# Ranking minibinder variants against UPF0102 protein A4V03_14130

The target is UPF0102 protein A4V03_14130, from Bacteroidota: MAEHNDLGKSGENAAVAYLEQKGYLIRDRNWRKGHFELDIVAAKDNELVVVEVKTRSDTLFAAPEDAVDLPKIRRTVRAADAYIKLFQIDNPVRFDIITVVGNDGNFKVEHIEEAFYPPLY

The starting minibinder is: SKEEVLEEILRKLREIVANPDDKEKQKELLREALQLLKDNFGVDFDPEDVKKALAGADDDSYGDPFDNPFVQMEFKEWYTAKRLLRRVRAANQ

Co-folded model of the target and the binder:
């Protein structure tokens, strides 16, 4: 195991393992098309589930309201729209956030289902 | 219960989306959700951000809804409530 590893990649691997354990089908990881990027695209219960992965080495949190990254949410919604159109997906779309806290060998996973809900539905 | 309050907060925020043409109702719902977060969980959003959010409800000039401060506050309240609900449910297991 590398001493100086890529925490982001380790956290994403933990998120995928968590989702698979919970019965999600992983459709894509690190999907890219032009400027569009999606961390994880999964499926469960007839829903397409777009998952943003946040990895942190420190367990200290800012106030809950400070965790929202609105520019990233905007990019994710636009990338998901592109994904849906490209693959002609007709299923409902859900946006989740997985936060992975810690480092190799001691990850805590927090999965927030439907972490945001686009106001323009 | 704390879970019931959080579900009420989420219901209010979802009702904003269900009432796209009633700006006074939207503002009322946002204030109510914010107050419930403050009273029950100590979540205290920046008063200037709240002021801008409420003003944003009356402002139709944004081409991208994600630039509207009202929409931004909706996301913050929703995400906060979802995180708290996840933690409350985990504590009850």
């Amino acid at each position: 195991m590398a001493e100086h590893n890529d925490l982001g990649k380790s956290g994403e691997n933990a998120a995928v393992a968590y989702l698979e354990q919970k019965g999600y089908l992983i459709r894509d990881r690190n999907w890219r098309k032009g400027h569009f990027e999606l961390d994880i695209v999964a499926a469960k219960d007839n829903e397409l589930v777009v998952v943003e992965v946040k990895t942190r080495s420190d367990t200290l949190f800012a106030a809950p309201e400070d965790a929202v990254d609105l520019p990233k949410i905007r990019r994710t919604v636009r990338a998901a729209d592109a994904y849906i159109k490209l693959f002609q997906i007709d299923n409902p779309v859900r946006f989740d956030i997985i936060t992975v806290v810690g480092n190799d060998g001691n990850f805590k996973v927090e999965h927030i289902e439907e972490a945001f809900y686009p106001p323009l539905y | 219960s704390k879970e019931e309050v959080l579900e009420e907060i989420l219901r209010k925020l979802r009702e904003i989306v269900a009432n796209p043409d009633d700006k006074e109702k939207q503002k009322e719902l946002l204030r109510e959700a914010l107050q419930l977060l403050k009273d029950n969980f100590g979540v205290d959003f920046d008063p200037e951000d709240v002021k801008k959010a409420l003003a944003g409800a009356d402002d139709d000039s944004y081409g991208d809804p994600f630039d509207n401060p009202f929409v931004q506050m909706e996301f913050k309240e929703w995400y906060t409530a979802k995180r708290l609900l996840r933690r409350v449910r985990a504590a009850n297991q």

All structures and binding effects here come from computation, not measurement.

## Round 1: tryptophan in place of Tyr79

Problem: Binder Tyr79, on helix 4, rests against target Val68, Ile97 and Ala115. Would ordering tryptophan here give me a better binder?

Solution: No, a far worse one is predicted, with no reliable bound structure. The double ring may be too bulky for this hydrophobic site.

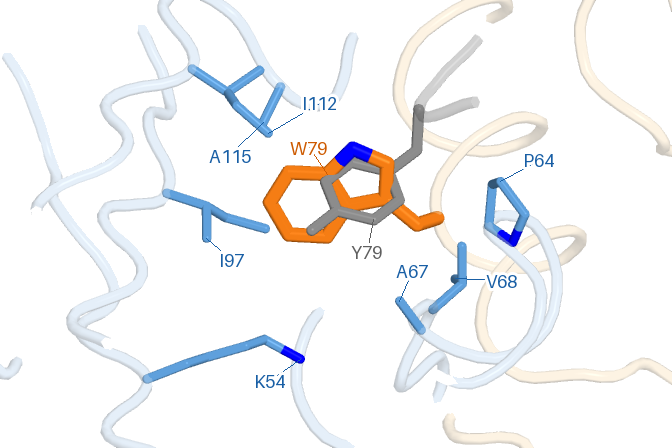
Tryptophan (orange) in place of Tyr79 (gray), overlaid on the earlier pose, with target residues including Val68, Ile97 and Ala115 in blue. Here and below, any dashes link polar atoms that lie close in one sampled model; a bond that most other predictions lack is treated as absent in the text.

## Round 2: tyrosine in place of Phe66, phenylalanine in place of Trp78

Problem: Binder loop residue Phe66 touches target Arg74 and Val77. On helix 4, Trp78 hydrogen-bonds to the target's Glu114 backbone and contacts Glu114, Phe116 and Tyr117. Does binding drop?

Solution: Yes, predicted binding drops sharply, and no convincing complex emerges. Phenylalanine lacks tryptophan's hydrogen-bond donor, though either mutation could be responsible.

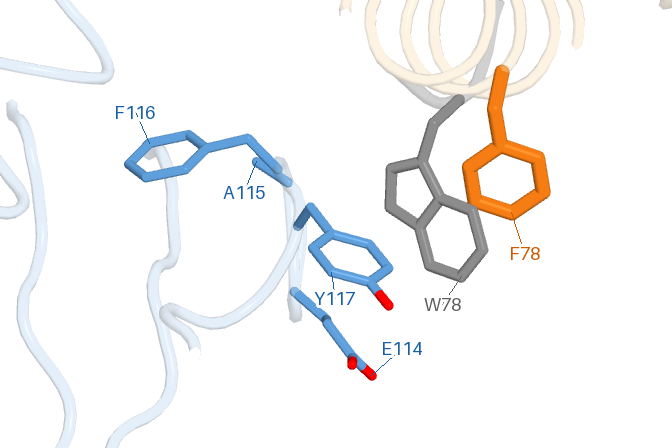
Phenylalanine in place of Trp78, beside target Glu114 and Tyr117.

## Round 3: valine in place of Phe75, threonine in place of Arg86

Problem: On binder helix 4, Phe75 touches target Leu70, Ile73, Phe116, Pro118 and Pro119, while Arg86 hydrogen-bonds to the target's His111 backbone. Would this variant outcompete the parent sequence?

Solution: Yes, plausibly, by a wide predicted margin, and it becomes the parent sequence. Val75 touches only target Leu70, Thr86 meets target Ile112, and binder Glu74 gains a hydrogen bond to target Tyr117. Smaller side chains may let the helix settle better, but neither mutation can be credited alone.

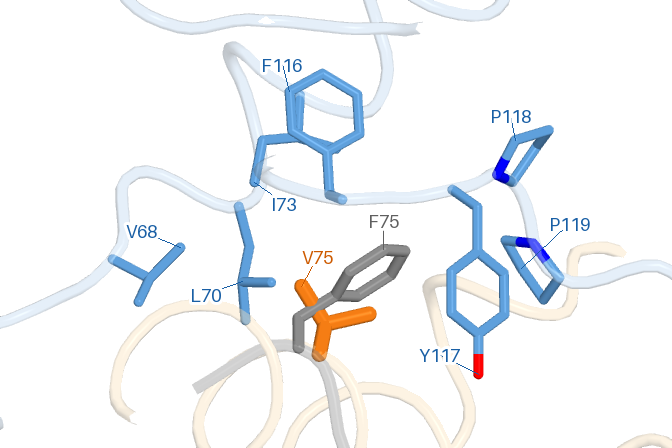
Valine in place of Phe75, near target Leu70 and Ile73.

## Round 4: tyrosine in place of Arg87

Problem: Binder Arg87, on helix 4, forms a salt bridge with target Glu110. Would tyrosine give me a better binder?

Solution: No, a much worse one is expected, with no dependable placement. Losing the charge pair is the likely cause.

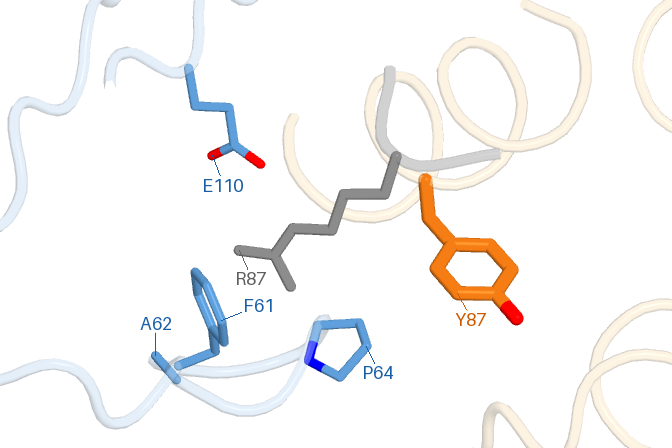
Tyrosine in place of Arg87, overlaid on the earlier pose near target Glu110.

## Round 5: aspartate in place of Leu84, phenylalanine in place of Arg87

Problem: On helix 4, Leu84 touches target Pro64 and Arg87 pairs with target Glu110. Does binding drop?

Solution: Yes, computed binding falls steeply, leaving the pose uncertain. The mutations probably sacrifice both a nonpolar contact and a salt bridge.

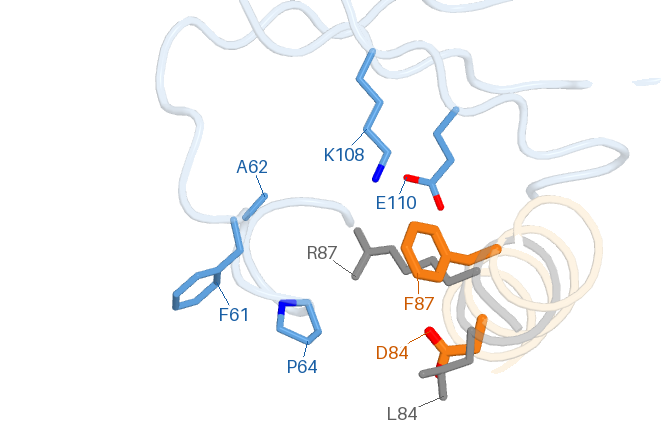
Aspartate in place of Leu84 and phenylalanine in place of Arg87, near target Pro64 and Glu110.

## Round 6: leucine in place of Val75

Problem: Binder Val75 touches only target Leu70. Would the leucine variant outcompete the parent sequence?

Solution: Yes, it is predicted to, and it becomes the new parent sequence. Leu75 reaches target Tyr117 as well as Leu70, and binder Pro65 gains contact with target Tyr121. Leucine seems to add reach without an aromatic ring's bulk.

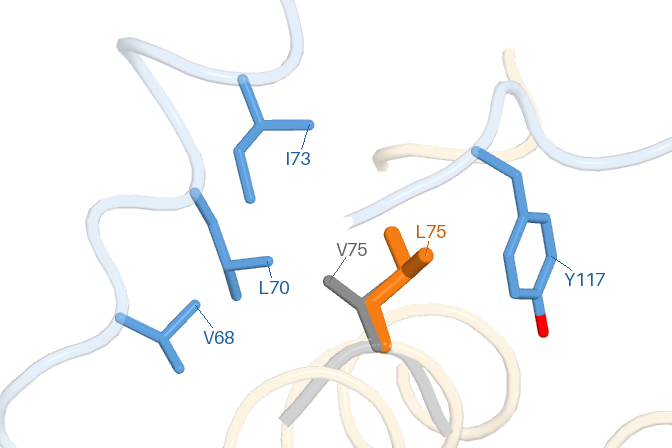
Leucine in place of Val75, with target Leu70 and Tyr117.

## Round 7: histidine in place of Trp78

Problem: Binder Trp78 lies against target Glu114 and Tyr117, hydrogen-bonding to the former's backbone. Would histidine give me a better binder?

Solution: No, a far worse one is predicted. His78 keeps the hydrogen bond and the Tyr117 contact but loses the packing against Glu114, suggesting that tryptophan's broad surface matters.

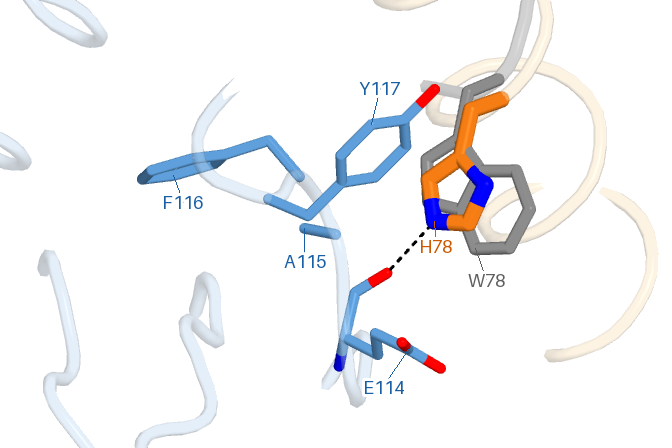
Histidine in place of Trp78, beside target Glu114 and Tyr117.

## Round 8: phenylalanine in place of Tyr79

Problem: Binder Tyr79 contacts target Val68, Ile97 and Ala115. Does binding drop without its hydroxyl?

Solution: Yes, modelled binding drops heavily. Phe79 retains only target Val68, the binder shifts, and its Glu74 and Leu75 lose target Tyr117. The hydroxyl may help seat the ring.

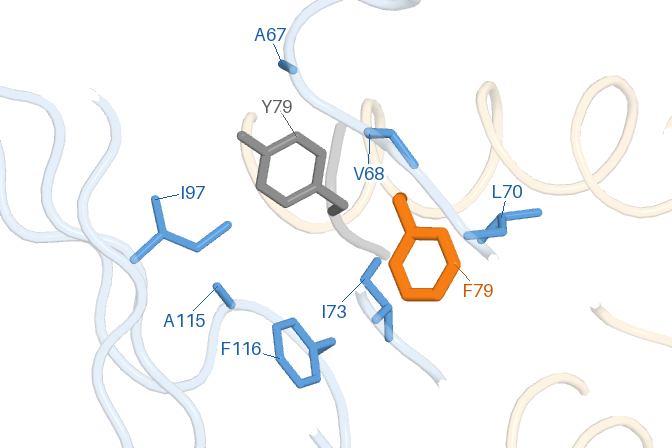
Phenylalanine in place of Tyr79, near target Val68, Ile97 and Ala115.

## Round 9: isoleucine in place of Glu74, valine in place of Arg83

Problem: On helix 4, Glu74 hydrogen-bonds to target Tyr117, and Arg83 lies against target Pro64 and Ile112. Would this variant outcompete the parent sequence?

Solution: No, it is expected to lose badly. Val83 keeps both contacts, but Ile74 makes no lasting one, and contacts around target Pro119 rearrange. The missing hydrogen bond may contribute.

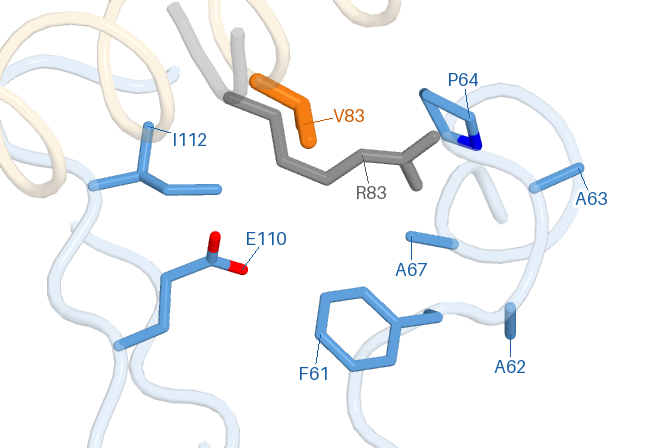
Valine in place of Arg83, near target Pro64 and Ile112.

## Round 10: aspartate in place of Lys2, proline in place of Glu74

Problem: Binder Lys2, on helix 1, has no consistent target contact, while Glu74 bonds to target Tyr117. Would these mutations give me a better binder?

Solution: No, the prediction is far worse and offers no trustworthy complex. Proline cannot make that hydrogen bond and may distort helix 4.

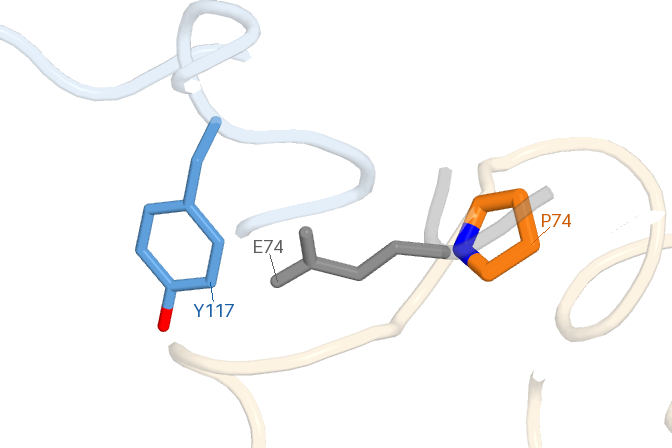
Proline in place of Glu74, beside target Tyr117.

## Round 11: glutamate in place of Asp64, alanine in place of Arg83

Problem: Binder loop residue Asp64 forms salt bridges with target Arg74 and Arg78, and binder Arg83 touches target Pro64 and Ile112. Does binding drop?

Solution: Yes, predicted binding plunges, with no clear docking position. Glutamate's extra length may misplace the charge, or alanine may offer too little packing surface.

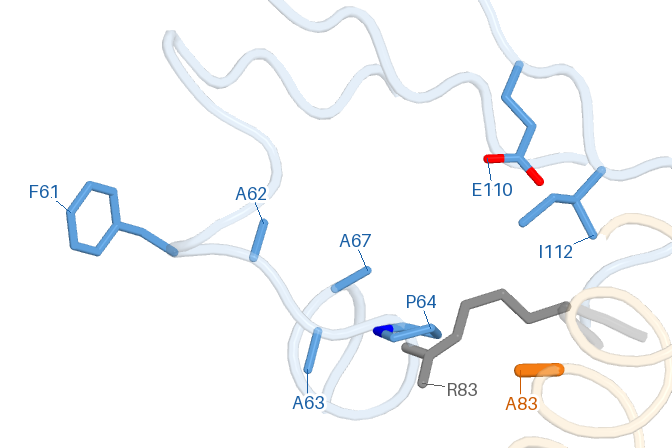
Alanine in place of Arg83, near target Pro64 and Ile112.

## Round 12: methionine in place of both Arg14 and Gln72

Problem: Binder Arg14, on helix 1, grazes target Glu114, while Gln72, on helix 4, touches target Leu70. Would this variant outcompete the parent sequence?

Solution: No, it is predicted to trail far behind. Met72 still touches target Leu70, and Met14 has no stable partner. These small contact changes do not explain so large a loss.

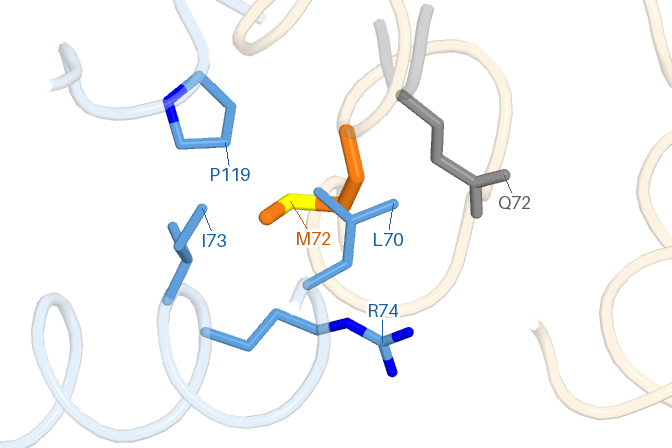
Methionine in place of Gln72, near target Leu70.

## Round 13: threonine in place of Glu74, leucine in place of Arg87

Problem: Binder Glu74 bonds to target Tyr117, and Arg87 pairs with target Glu110. Would ordering this variant give me a better binder?

Solution: No, a much worse one is computed. Neither new residue holds a target contact, and the binder shifts, probably because two polar anchors vanish together.

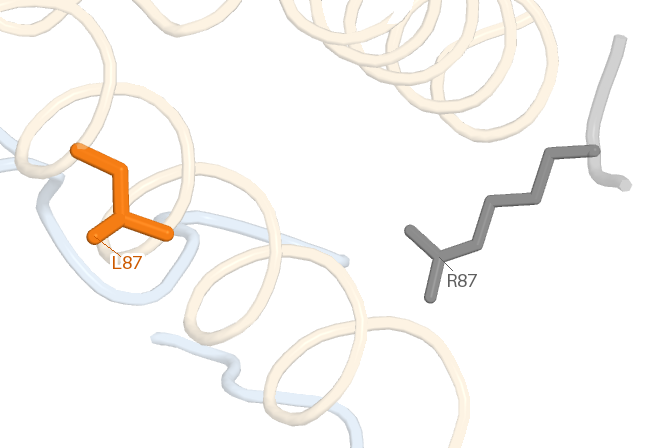
Leucine in place of Arg87, with the earlier binder overlaid on the new pose.

## Round 14: aspartate in place of Phe66, lysine in place of Arg87

Problem: Binder Phe66 nestles against target Ile73, Arg74, Val77 and Pro119, while Arg87 pairs with target Glu110. Does binding drop?

Solution: Yes, predicted binding drops greatly, with no credible pose. Lysine keeps the positive charge, so the likelier culprit is aspartate on a largely nonpolar patch.

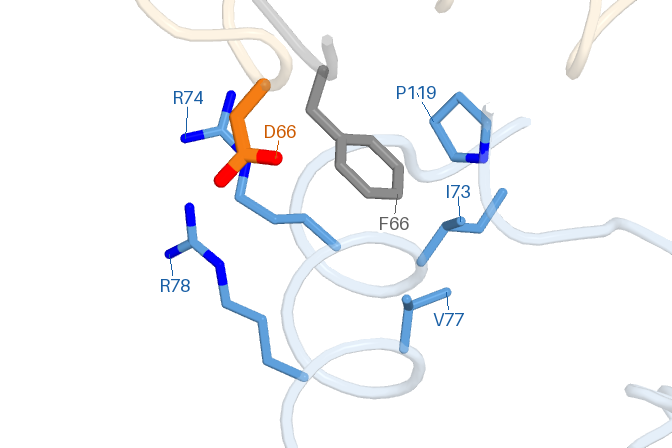
Aspartate in place of Phe66, overlaid on the earlier pose near target Ile73 and Val77.

## Round 15: isoleucine in place of Glu74, arginine in place of Lys82

Problem: Binder Glu74 bonds to target Tyr117. Along the same helix, Lys82 hydrogen-bonds to the target's Glu113 backbone and touches Glu114. Would this variant outcompete the parent sequence?

Solution: No, it is expected to lose heavily, and its placement is unresolved. The lost Tyr117 bond or arginine's larger tip could be responsible.

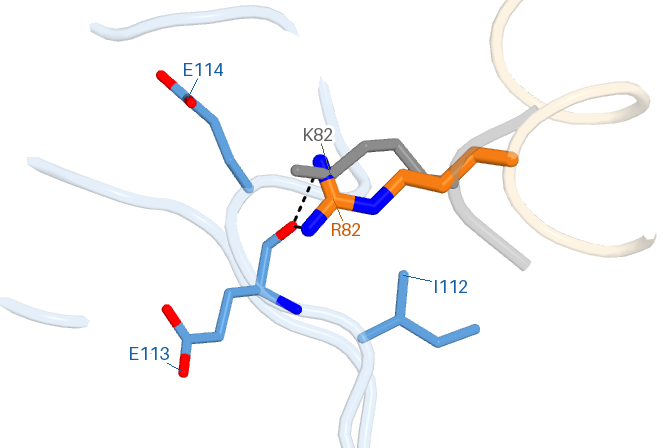
Arginine in place of Lys82, beside target Glu113 and Glu114.

## Round 16: threonine in place of Val43

Problem: Binder loop residue Val43 only brushes target Glu65. Would threonine give me a better binder?

Solution: No, a far worse one is predicted, without a reliable complex. So faint a contact cannot explain this, though a hydroxyl might disturb the binder's own packing.

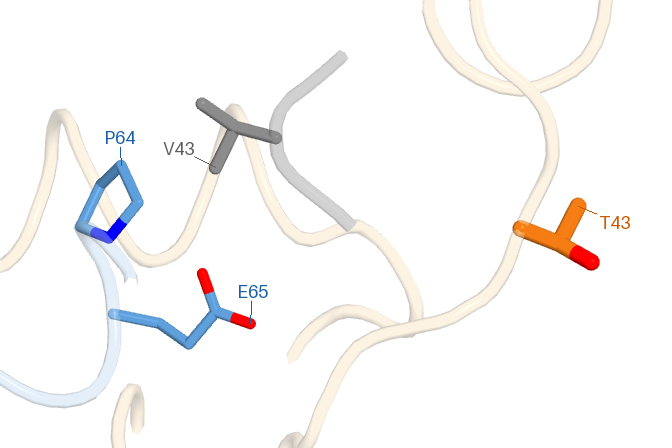
Threonine in place of Val43, overlaid on the earlier pose near target Pro64 and Glu65.

## Round 17: arginine in place of Glu15

Problem: Binder Glu15, on helix 1, makes no persistent target contact. Does binding drop?

Solution: No, predicted binding holds about steady, and the parent sequence stays. Arg15 also has no regular partner, probably explaining why the charge reversal is tolerated.

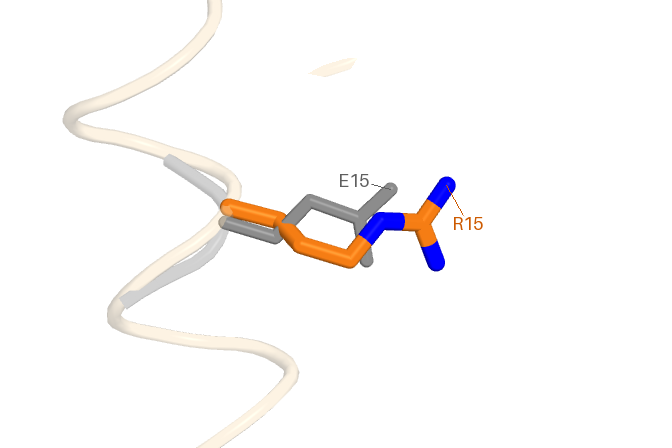
Arginine in place of Glu15, with no target residue nearby.

## Round 18: alanine in place of Phe66, serine in place of Asp67

Problem: Binder Phe66 contacts target Ile73, Arg74, Val77 and Pro119, and its loop neighbor Asp67 forms a salt bridge with target Arg74. Would this variant outcompete the parent sequence?

Solution: No, it is predicted to fall far short, with no well-defined pose. Removing both ring and charge likely loosens the loop's grip.

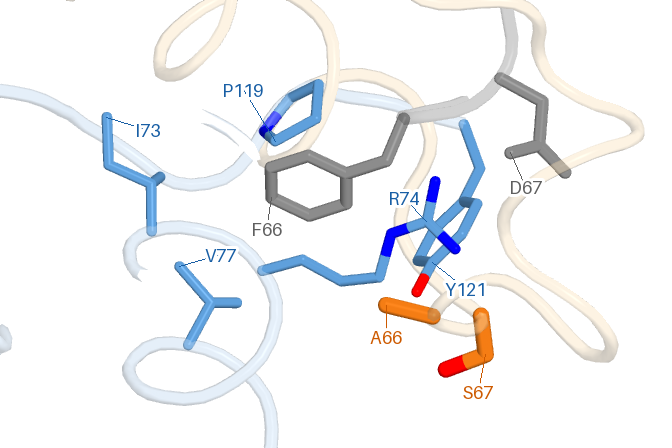
Alanine in place of Phe66 and serine in place of Asp67, overlaid on the earlier pose near target Arg74 and Val77.

## What this target wants from a binder

The best design, predicted to bind far better than the start, carries leucine in place of Phe75 and threonine in place of Arg86: SKEEVLEEILRKLREIVANPDDKEKQKELLREALQLLKDNFGVDFDPEDVKKALAGADDDSYGDPFDNPFVQMELKEWYTAKRLLTRVRAANQ

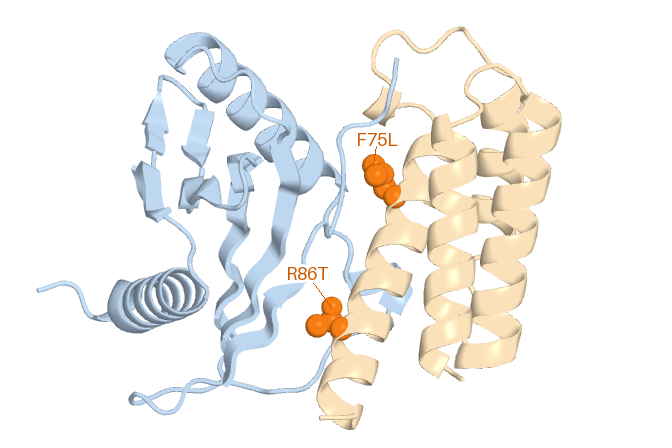
The final complex, with the target pale blue, the binder pale orange and the mutated side chains as orange spheres.

On binder helix 4, the predictions favor medium-sized, aliphatic leucine at 75, broad tryptophan at 78, tyrosine with its hydroxyl at 79, and arginine at 87 facing target Glu110.

With less certainty, because these mutations come in pairs, they favor hydrogen-bonding Glu74 and Lys82, the long side chain of Arg83, and compact Thr86. The same caution applies to the binder's loop, where Phe66 covers a largely nonpolar patch while Asp64 and Asp67 meet target arginines.

The predictions argue against changing the rings at 78 and 79, removing these polar anchors, or putting threonine at 43. Even conservative swaps can be costly in this modelled complex.